# Editing a minibinder against a YolD-like protein

A tyrosine sits on a strand of the YolD-like family protein from Peribacillus, next to a helix bearing a cysteine and a methionine. An 88-residue minibinder was modelled against this site and edited, each candidate being compared with the parent sequence, the best design up to that point. All structures and binding outcomes here were computed, not measured.

Target sequence: MLRDLDTDYHRQQKPIIDEFQSKEFDQRICYSMEYNYAVKITKWVDGFNYELVGRVHYVDPIHKEVRLKTEADEVERLMMSELIALFMQ

Starting binder: GIPDLDYDRVLLVQAENKDGHHFLKVVYDENGNIWVYSNKEKEYVKVSKKTVKEIEELVEEIVEAIEDEDYEEVEKLIKEVIEIVEKQ

In silico complex, binder last:
Amino acid sequence: MLRDLDTDYHRQQKPIIDEFQSKEFDQRICYSMEYNYAVKITKWVDGFNYELVGRVHYVDPIHKEVRLKTEADEVERLMMSELIALFMQ
Amino acid sequence: GIPDLDYDRVLLVQAENKDGHHFLKVVYDENGNIWVYSNKEKEYVKVSKKTVKEIEELVEEIVEAIEDEDYEEVEKLIKEVIEIVEKQ
Repeated sequence: MLRDLDTDYHRQQKPIIDEFQSKEFDQRICYSMEYNYAVKITKWVDGFNYELVGRVHYVDPIHKEVRLKTEADEVERLMMSELIALFMQ
Repeated sequence: GIPDLDYDRVLLVQAENKDGHHFLKVVYDENGNIWVYSNKEKEYVKVSKKTVKEIEELVEEIVEAIEDEDYEEVEKLIKEVIEIVEKQ
């Protein structure tokens, strides 16, 4: 109970991402990969925002999964549906 | 954007090592044709019927190399795809 109440207090609703923003994210991903720019991605998972910084190395067109390699040389996976912000670094 | 092509049918891969940065963009059109973007040509190059099977096999090898996190192999395979397409 107490943990659930405290956690719920800090939860954020998922921002609405419409079709135009989703296409813009796709274009930014492709652009970053073509020019080898790092990106800062914000993903929303279960009420919380997480920031990742790295280079996208693979986009799976069937599963809509993005794989990003961070500066710590770790591979992070995210679904396109989790993506709420993307900027070039 | 890519004219006349659906983004959802686009494979994107990149690899970087000491020899440079390599980016592969493969597009599958509505008629089942395969196109590969050439930075040298600044355009998409259509994969000919003569080479399509070879390109498909290389793309499969790229995906396997990505799953193995063998990025040296990914770079090698990207170069091979681009060379084949540019020499058609």

The binder's first strand paired with the target's strand at His57 and Val59, flanking Tyr58. Its second strand lay against Cys30, Met33 and Glu34 of the target's helix.

## L12F

Leu12, on the binder's first strand, packed against target Cys30, Met33 and Val59 and made a backbone hydrogen bond to Val59. Following L12F, predicted binding was far worse than the parent sequence's. No reliable pose emerged; perhaps the rigid ring fitted poorly between helix and strand.

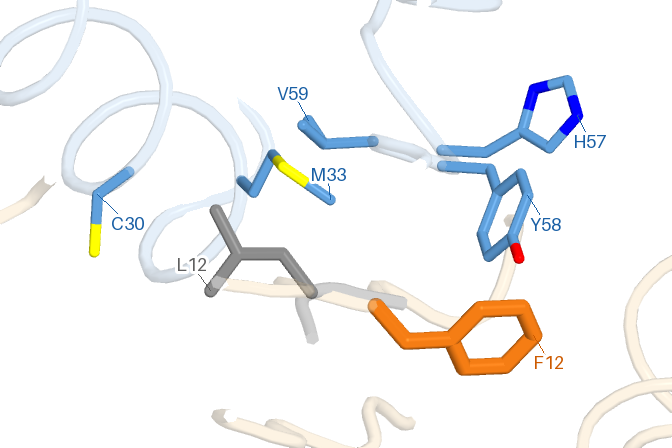
L12F near target Cys30, Met33 and Val59, with the old side chain gray, the new one orange and target residues blue. In every panel, a dashed line is a polar contact in that particular model; the text counts only contacts that most of the models share.

## H21E

His21, on the binder's second strand, hydrogen-bonded to target Met33's backbone and touched Glu34 and Asn36. Once H21E was made, the expected grip was far looser. The binder could not be placed confidently. Glutamate cannot donate that hydrogen bond and may have repelled Glu34.

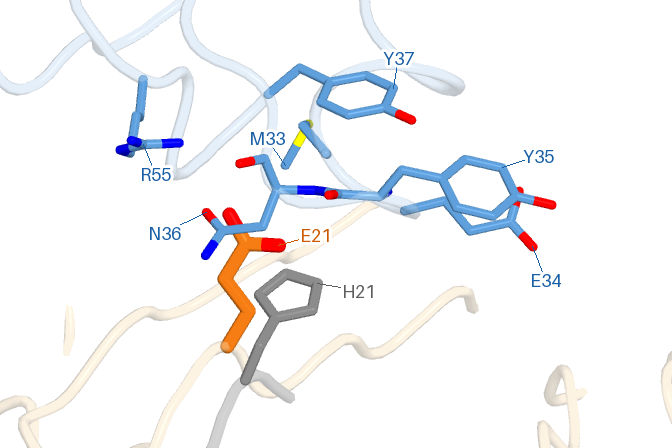
H21E, laid onto the earlier pose, near target Met33, Glu34 and Asn36.

## L11F and K25R

Binder Leu11 rested on target Tyr58, and Lys25, on the second strand, on Cys30. The variant's predicted binding outperformed the parent sequence's, and both edits were kept. Phe11 covered Tyr58 and Pro61, while Arg25 added a salt bridge to Glu34. Either the broader ring or the charge pairing could have helped.

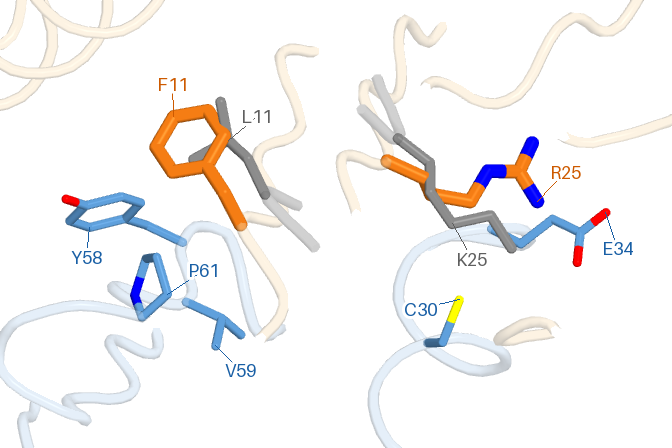
L11F and K25R near target Cys30, Glu34, Tyr58 and Pro61.

## G1Y, I2K and L12I

In the binder's opening loop, Gly1 grazed target Cys30 and Glu34, and Ile2 touched Asp26 and Cys30; Leu12 lay between helix and strand. When these edits were introduced, modelled binding weakened greatly. Without a trustworthy pose, no single edit could be blamed.

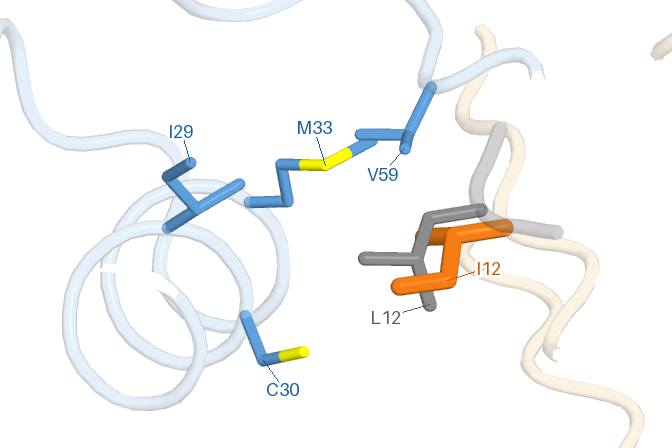
L12I near target Ile29, Cys30, Met33 and Val59.

## D4N, V13A and R25T

Binder Asp4 had no lasting contact, Val13 packed on target Tyr58, and Arg25 reached Cys30 and Glu34. With these edits, predicted affinity fell steeply. Ala13 and Thr25 only brushed the target and the salt bridge vanished, suggesting that the shorter side chains lacked reach.

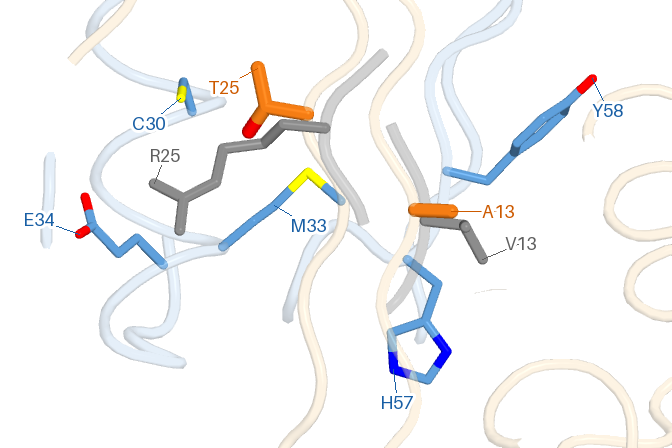
V13A and R25T near target Cys30, Glu34 and Tyr58.

## F11I

Binder Phe11 spanned target Tyr58 and Pro61. Following F11I, the target was predicted to be bound far less well. Ile11 kept Pro61 but lost Tyr58, which both leucine and phenylalanine had reached. Shape probably mattered here as well as hydrophobicity.

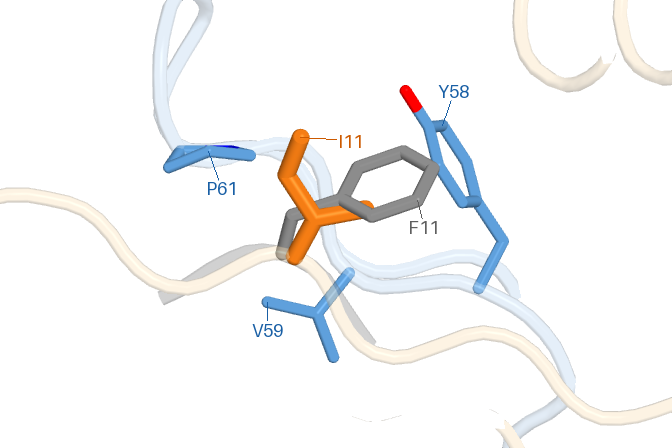
F11I near target Tyr58, Val59 and Pro61.

## G1L and R9V

Binder Gly1 skimmed the target's helix, and Arg9, on the first strand, touched Pro61. Once these edits were made, the modelled grip loosened. Val9 still met Pro61, but binder Ile2 left the helix and Tyr7 lost its hydrogen bond to target Asp26, hinting at a disturbed opening loop.

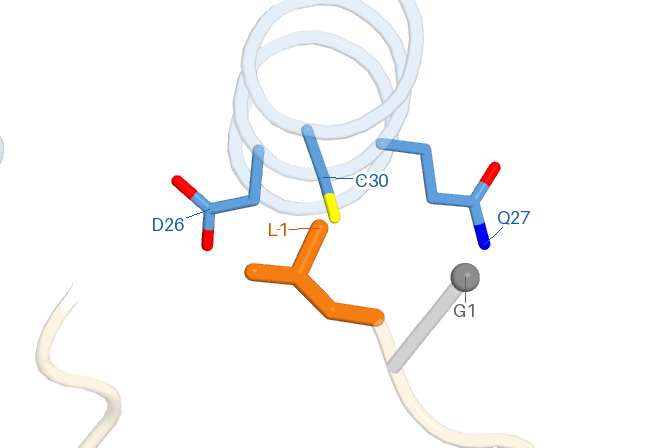
G1L, with the old binder laid onto the new pose, near target Asp26, Gln27 and Cys30.

## P3H, V63R and I66V

Binder Pro3 had no steady partner; on the binder's first helix, Val63 grazed target Tyr58 and Ile66 packed against it. This variant surpassed the parent sequence in predicted binding and replaced it. Arg63 lay against target Asp60 and Ile62, forming a salt bridge with Asp60, and Val66 touched Tyr58 and Arg67. The charge pair was a plausible contributor, though it was not tested alone.

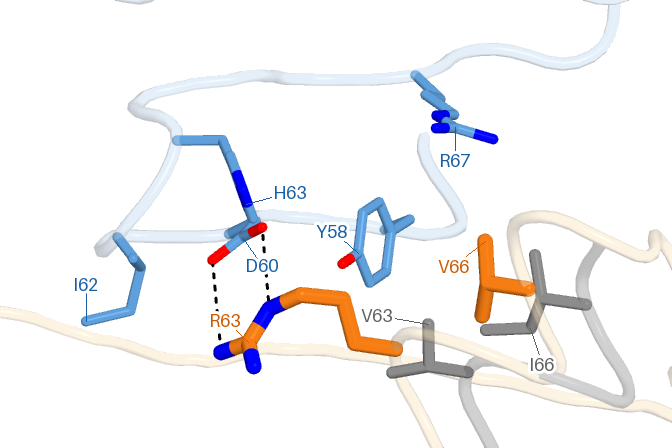
V63R and I66V near target Tyr58, Asp60, Ile62 and Arg67.

## Y44R

Tyr44, on the binder's fourth strand, just reached target Cys30. When Y44R was introduced, computed binding weakened sharply. Arg44 found no steady partner, and the pose shifted, taking binder Arg9 and Phe11 off target Pro61. The tyrosine's slight contact did not explain so large an effect.

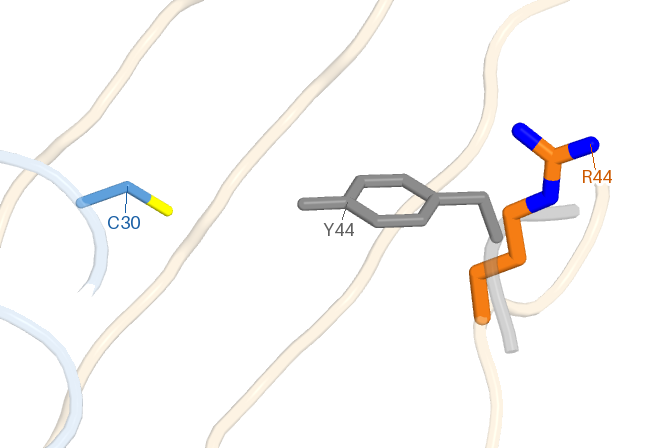
Y44R near target Cys30.

## L12A, Q14H and R63E

Besides Leu12, this candidate changed binder Gln14, which touched target Met33 and hydrogen-bonded to the Val56 and His57 backbones, and Arg63, the partner of Asp60. With these edits, expected affinity fell. Ala12 lost Cys30, His14 lost Met33 and Val56, and Glu63 could not pair with the acidic Asp60. Any of these losses might have counted.

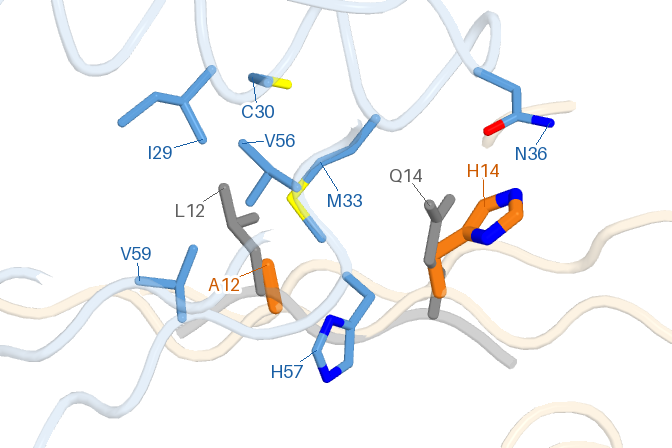
L12A and Q14H near target Cys30, Met33, Val56 and His57.

## V10A, L12K and V13I

On the binder's first strand, Val10 brushed target Asp26, Val59 and Pro61, Leu12 met Cys30, Met33 and Val59, and Val13 touched Tyr58. Following these edits, predicted binding was worse. Lys12 kept leucine's contacts and added a salt bridge to Asp26, and Ile13 stayed on Tyr58. Burying a charge may have cost more than the bridge repaid.

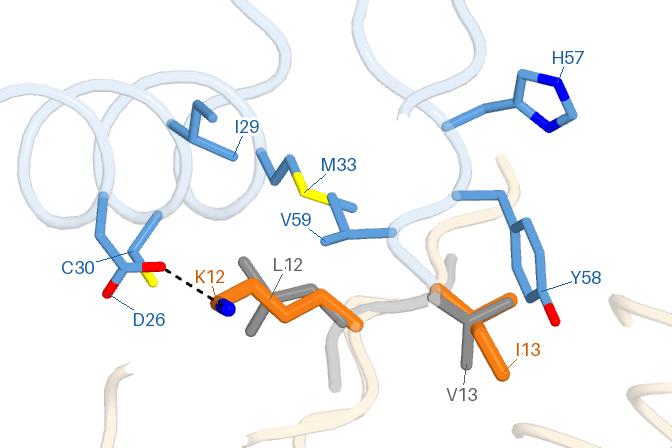
L12K and V13I near target Asp26, Cys30, Met33 and Tyr58.

## D4R, F23Y and R63I

Binder Asp4 lacked a steady contact, Phe23 covered target Cys30, Met33 and Glu34, and Arg63 paired with Asp60. Once these edits were made, the predicted grip became much looser. Tyr23 lost Cys30, and Ile63 gave up Asp60 and Ile62, so two separate patches probably suffered.

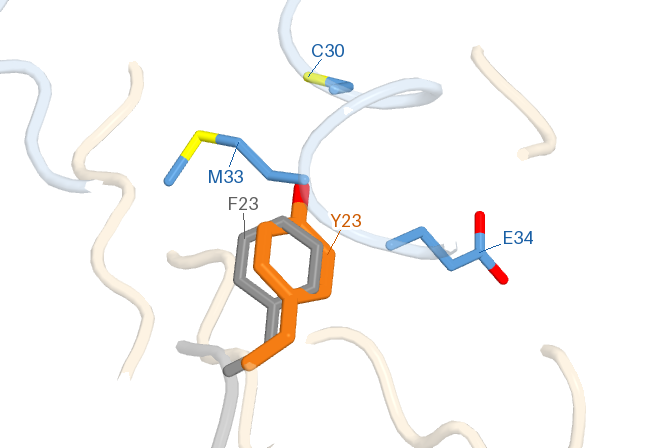
F23Y near target Cys30, Met33 and Glu34.

## D8N and L12S

Binder Asp8 grazed target Lys23, while Leu12 packed between helix and strand. The variant's modelled binding fell far short of the parent sequence's. Asn8 only brushed Pro61. Ser12 kept the backbone bond but lost Cys30, and a small polar group likely suited this greasy patch poorly.

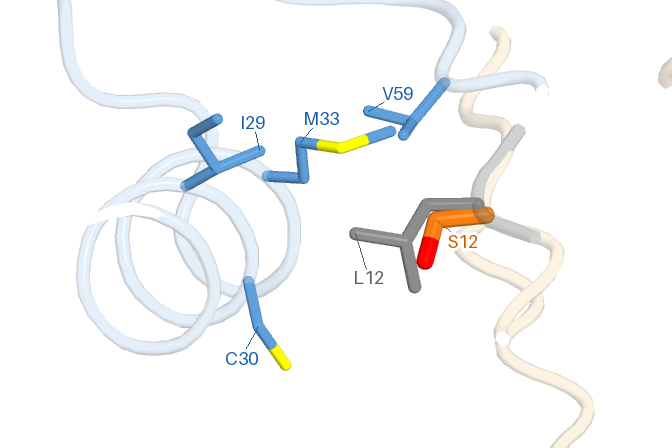
L12S near target Cys30, Met33 and Val59.

## H22Y, R25K and V66I

Binder His22 had no steady contact, Arg25 paired with target Glu34, and Val66 touched Tyr58 and Arg67. When these edits were introduced, predicted binding weakened greatly. Ile66 kept both contacts, but Lys25 lacked the salt bridge and the pose moved, pulling Phe11 off target Pro61. Either change could have contributed.

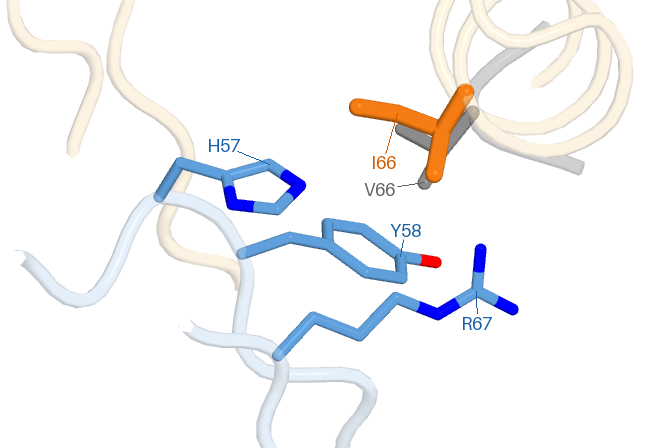
V66I near target His57, Tyr58 and Arg67.

## R9S

Binder Arg9 lay against target Pro61. With R9S, predicted affinity rose, and this candidate became the parent sequence. Ser9 touched the same proline, so the contacts did not explain the gain.

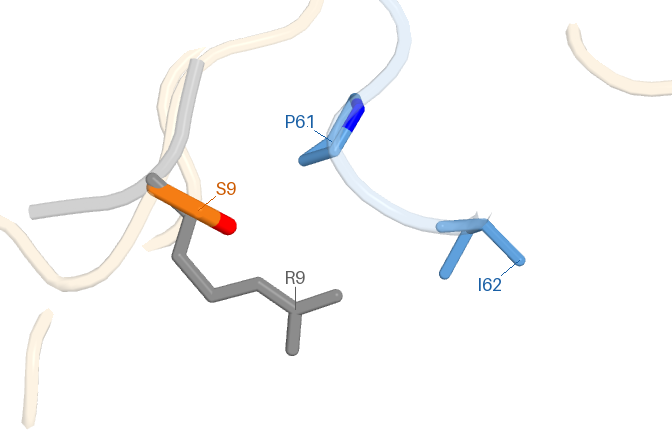
R9S near target Pro61 and Ile62.

## V10L and L12W

Binder Val10 now packed on target Asp26, and Leu12 still met Cys30, Met33 and Val59. Following these edits, computed binding was far worse. Leu10 touched Ile62 instead, and Trp12 reached Asp26 and Ile29 as well, while binder Tyr7 lost its hydrogen bonds to target Lys23 and Asp26. The added bulk may have displaced that loop.

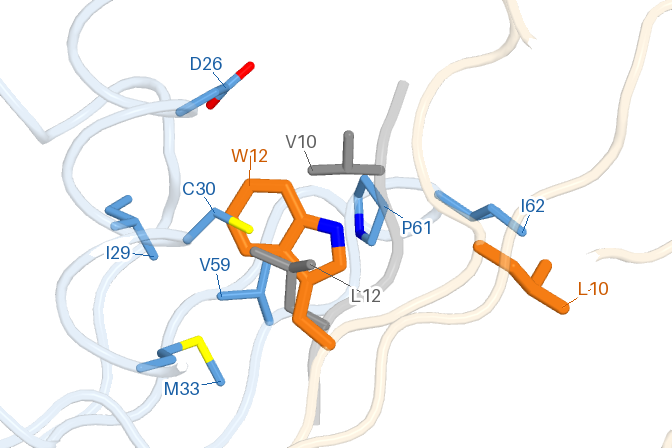
L12W and V10L near target Asp26, Ile29, Cys30 and Ile62.

## V66T

Binder Val66 rested on target Tyr58. Once V66T was made, the expected grip was about as tight as before, and the parent sequence was retained. Thr66, similar to valine in shape, kept Tyr58 and hydrogen-bonded to target Arg67, suggesting that this position tolerated a hydroxyl.

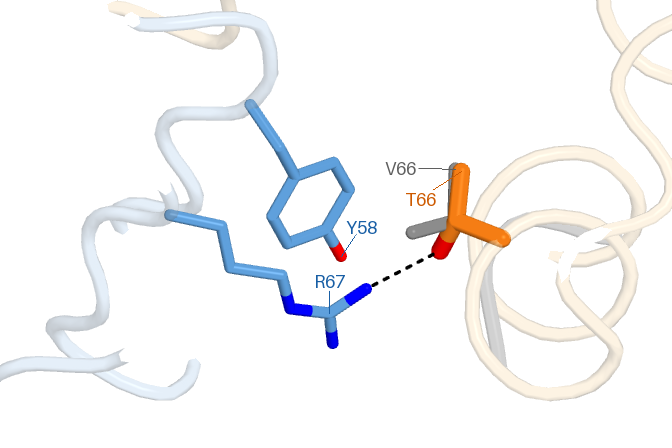
V66T near target Tyr58 and Arg67.

## I2L, Y7Q and E16N

Binder Ile2 touched target Cys30, Tyr7 packed against and hydrogen-bonded to Lys23 and Asp26, and Glu16 grazed Asn36. The variant underperformed the parent sequence in predicted binding. Neither Leu2 nor Gln7 held a steady contact, so the opening loop had probably lost its anchors.

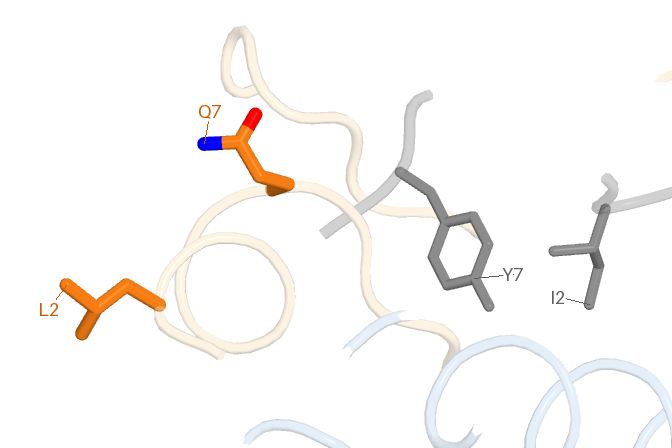
Y7Q and I2L, with the old binder laid onto the new pose and no target residue close enough to draw.

## The final sequence

The best design carried P3H, R9S, L11F, K25R, V63R and I66V. It was predicted to bind far better than the starting binder, with a confidently modelled interface.

Final binder: GIHDLDYDSVFLVQAENKDGHHFLRVVYDENGNIWVYSNKEKEYVKVSKKTVKEIEELVEEIREAVEDEDYEEVEKLIKEVIEIVEKQ

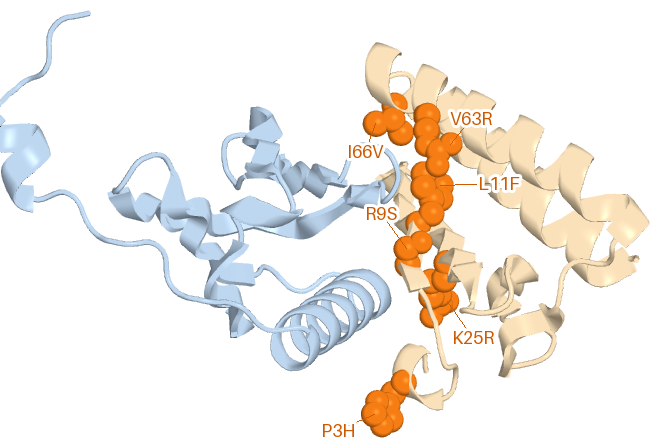
The final complex, with the target pale blue, the binder pale orange and the side chains that differ from the start as orange spheres.

## What this target wants

The predictions favor a binder strand paired with target His57 and Val59 through Gln14 and Leu12. Leucine suited the patch formed by target Cys30, Met33 and Val59: every candidate replacing it fared worse, although only phenylalanine was tested alone. Around target Tyr58, they favor phenylalanine at binder position 11, valine at 13, and valine or threonine at 66, with serine at 9 beside Pro61.

Against the target's helix, they favor binder Tyr7, His21 and Phe23. Arginines at binder positions 25 and 63 complemented target Glu34 and Asp60, though evidence for both, and for positions 7, 13 and 23, came from combined edits. The predictions argue against glutamate at binder position 21, isoleucine at 11, arginine at 44, and bulky, small or charged replacements for Leu12.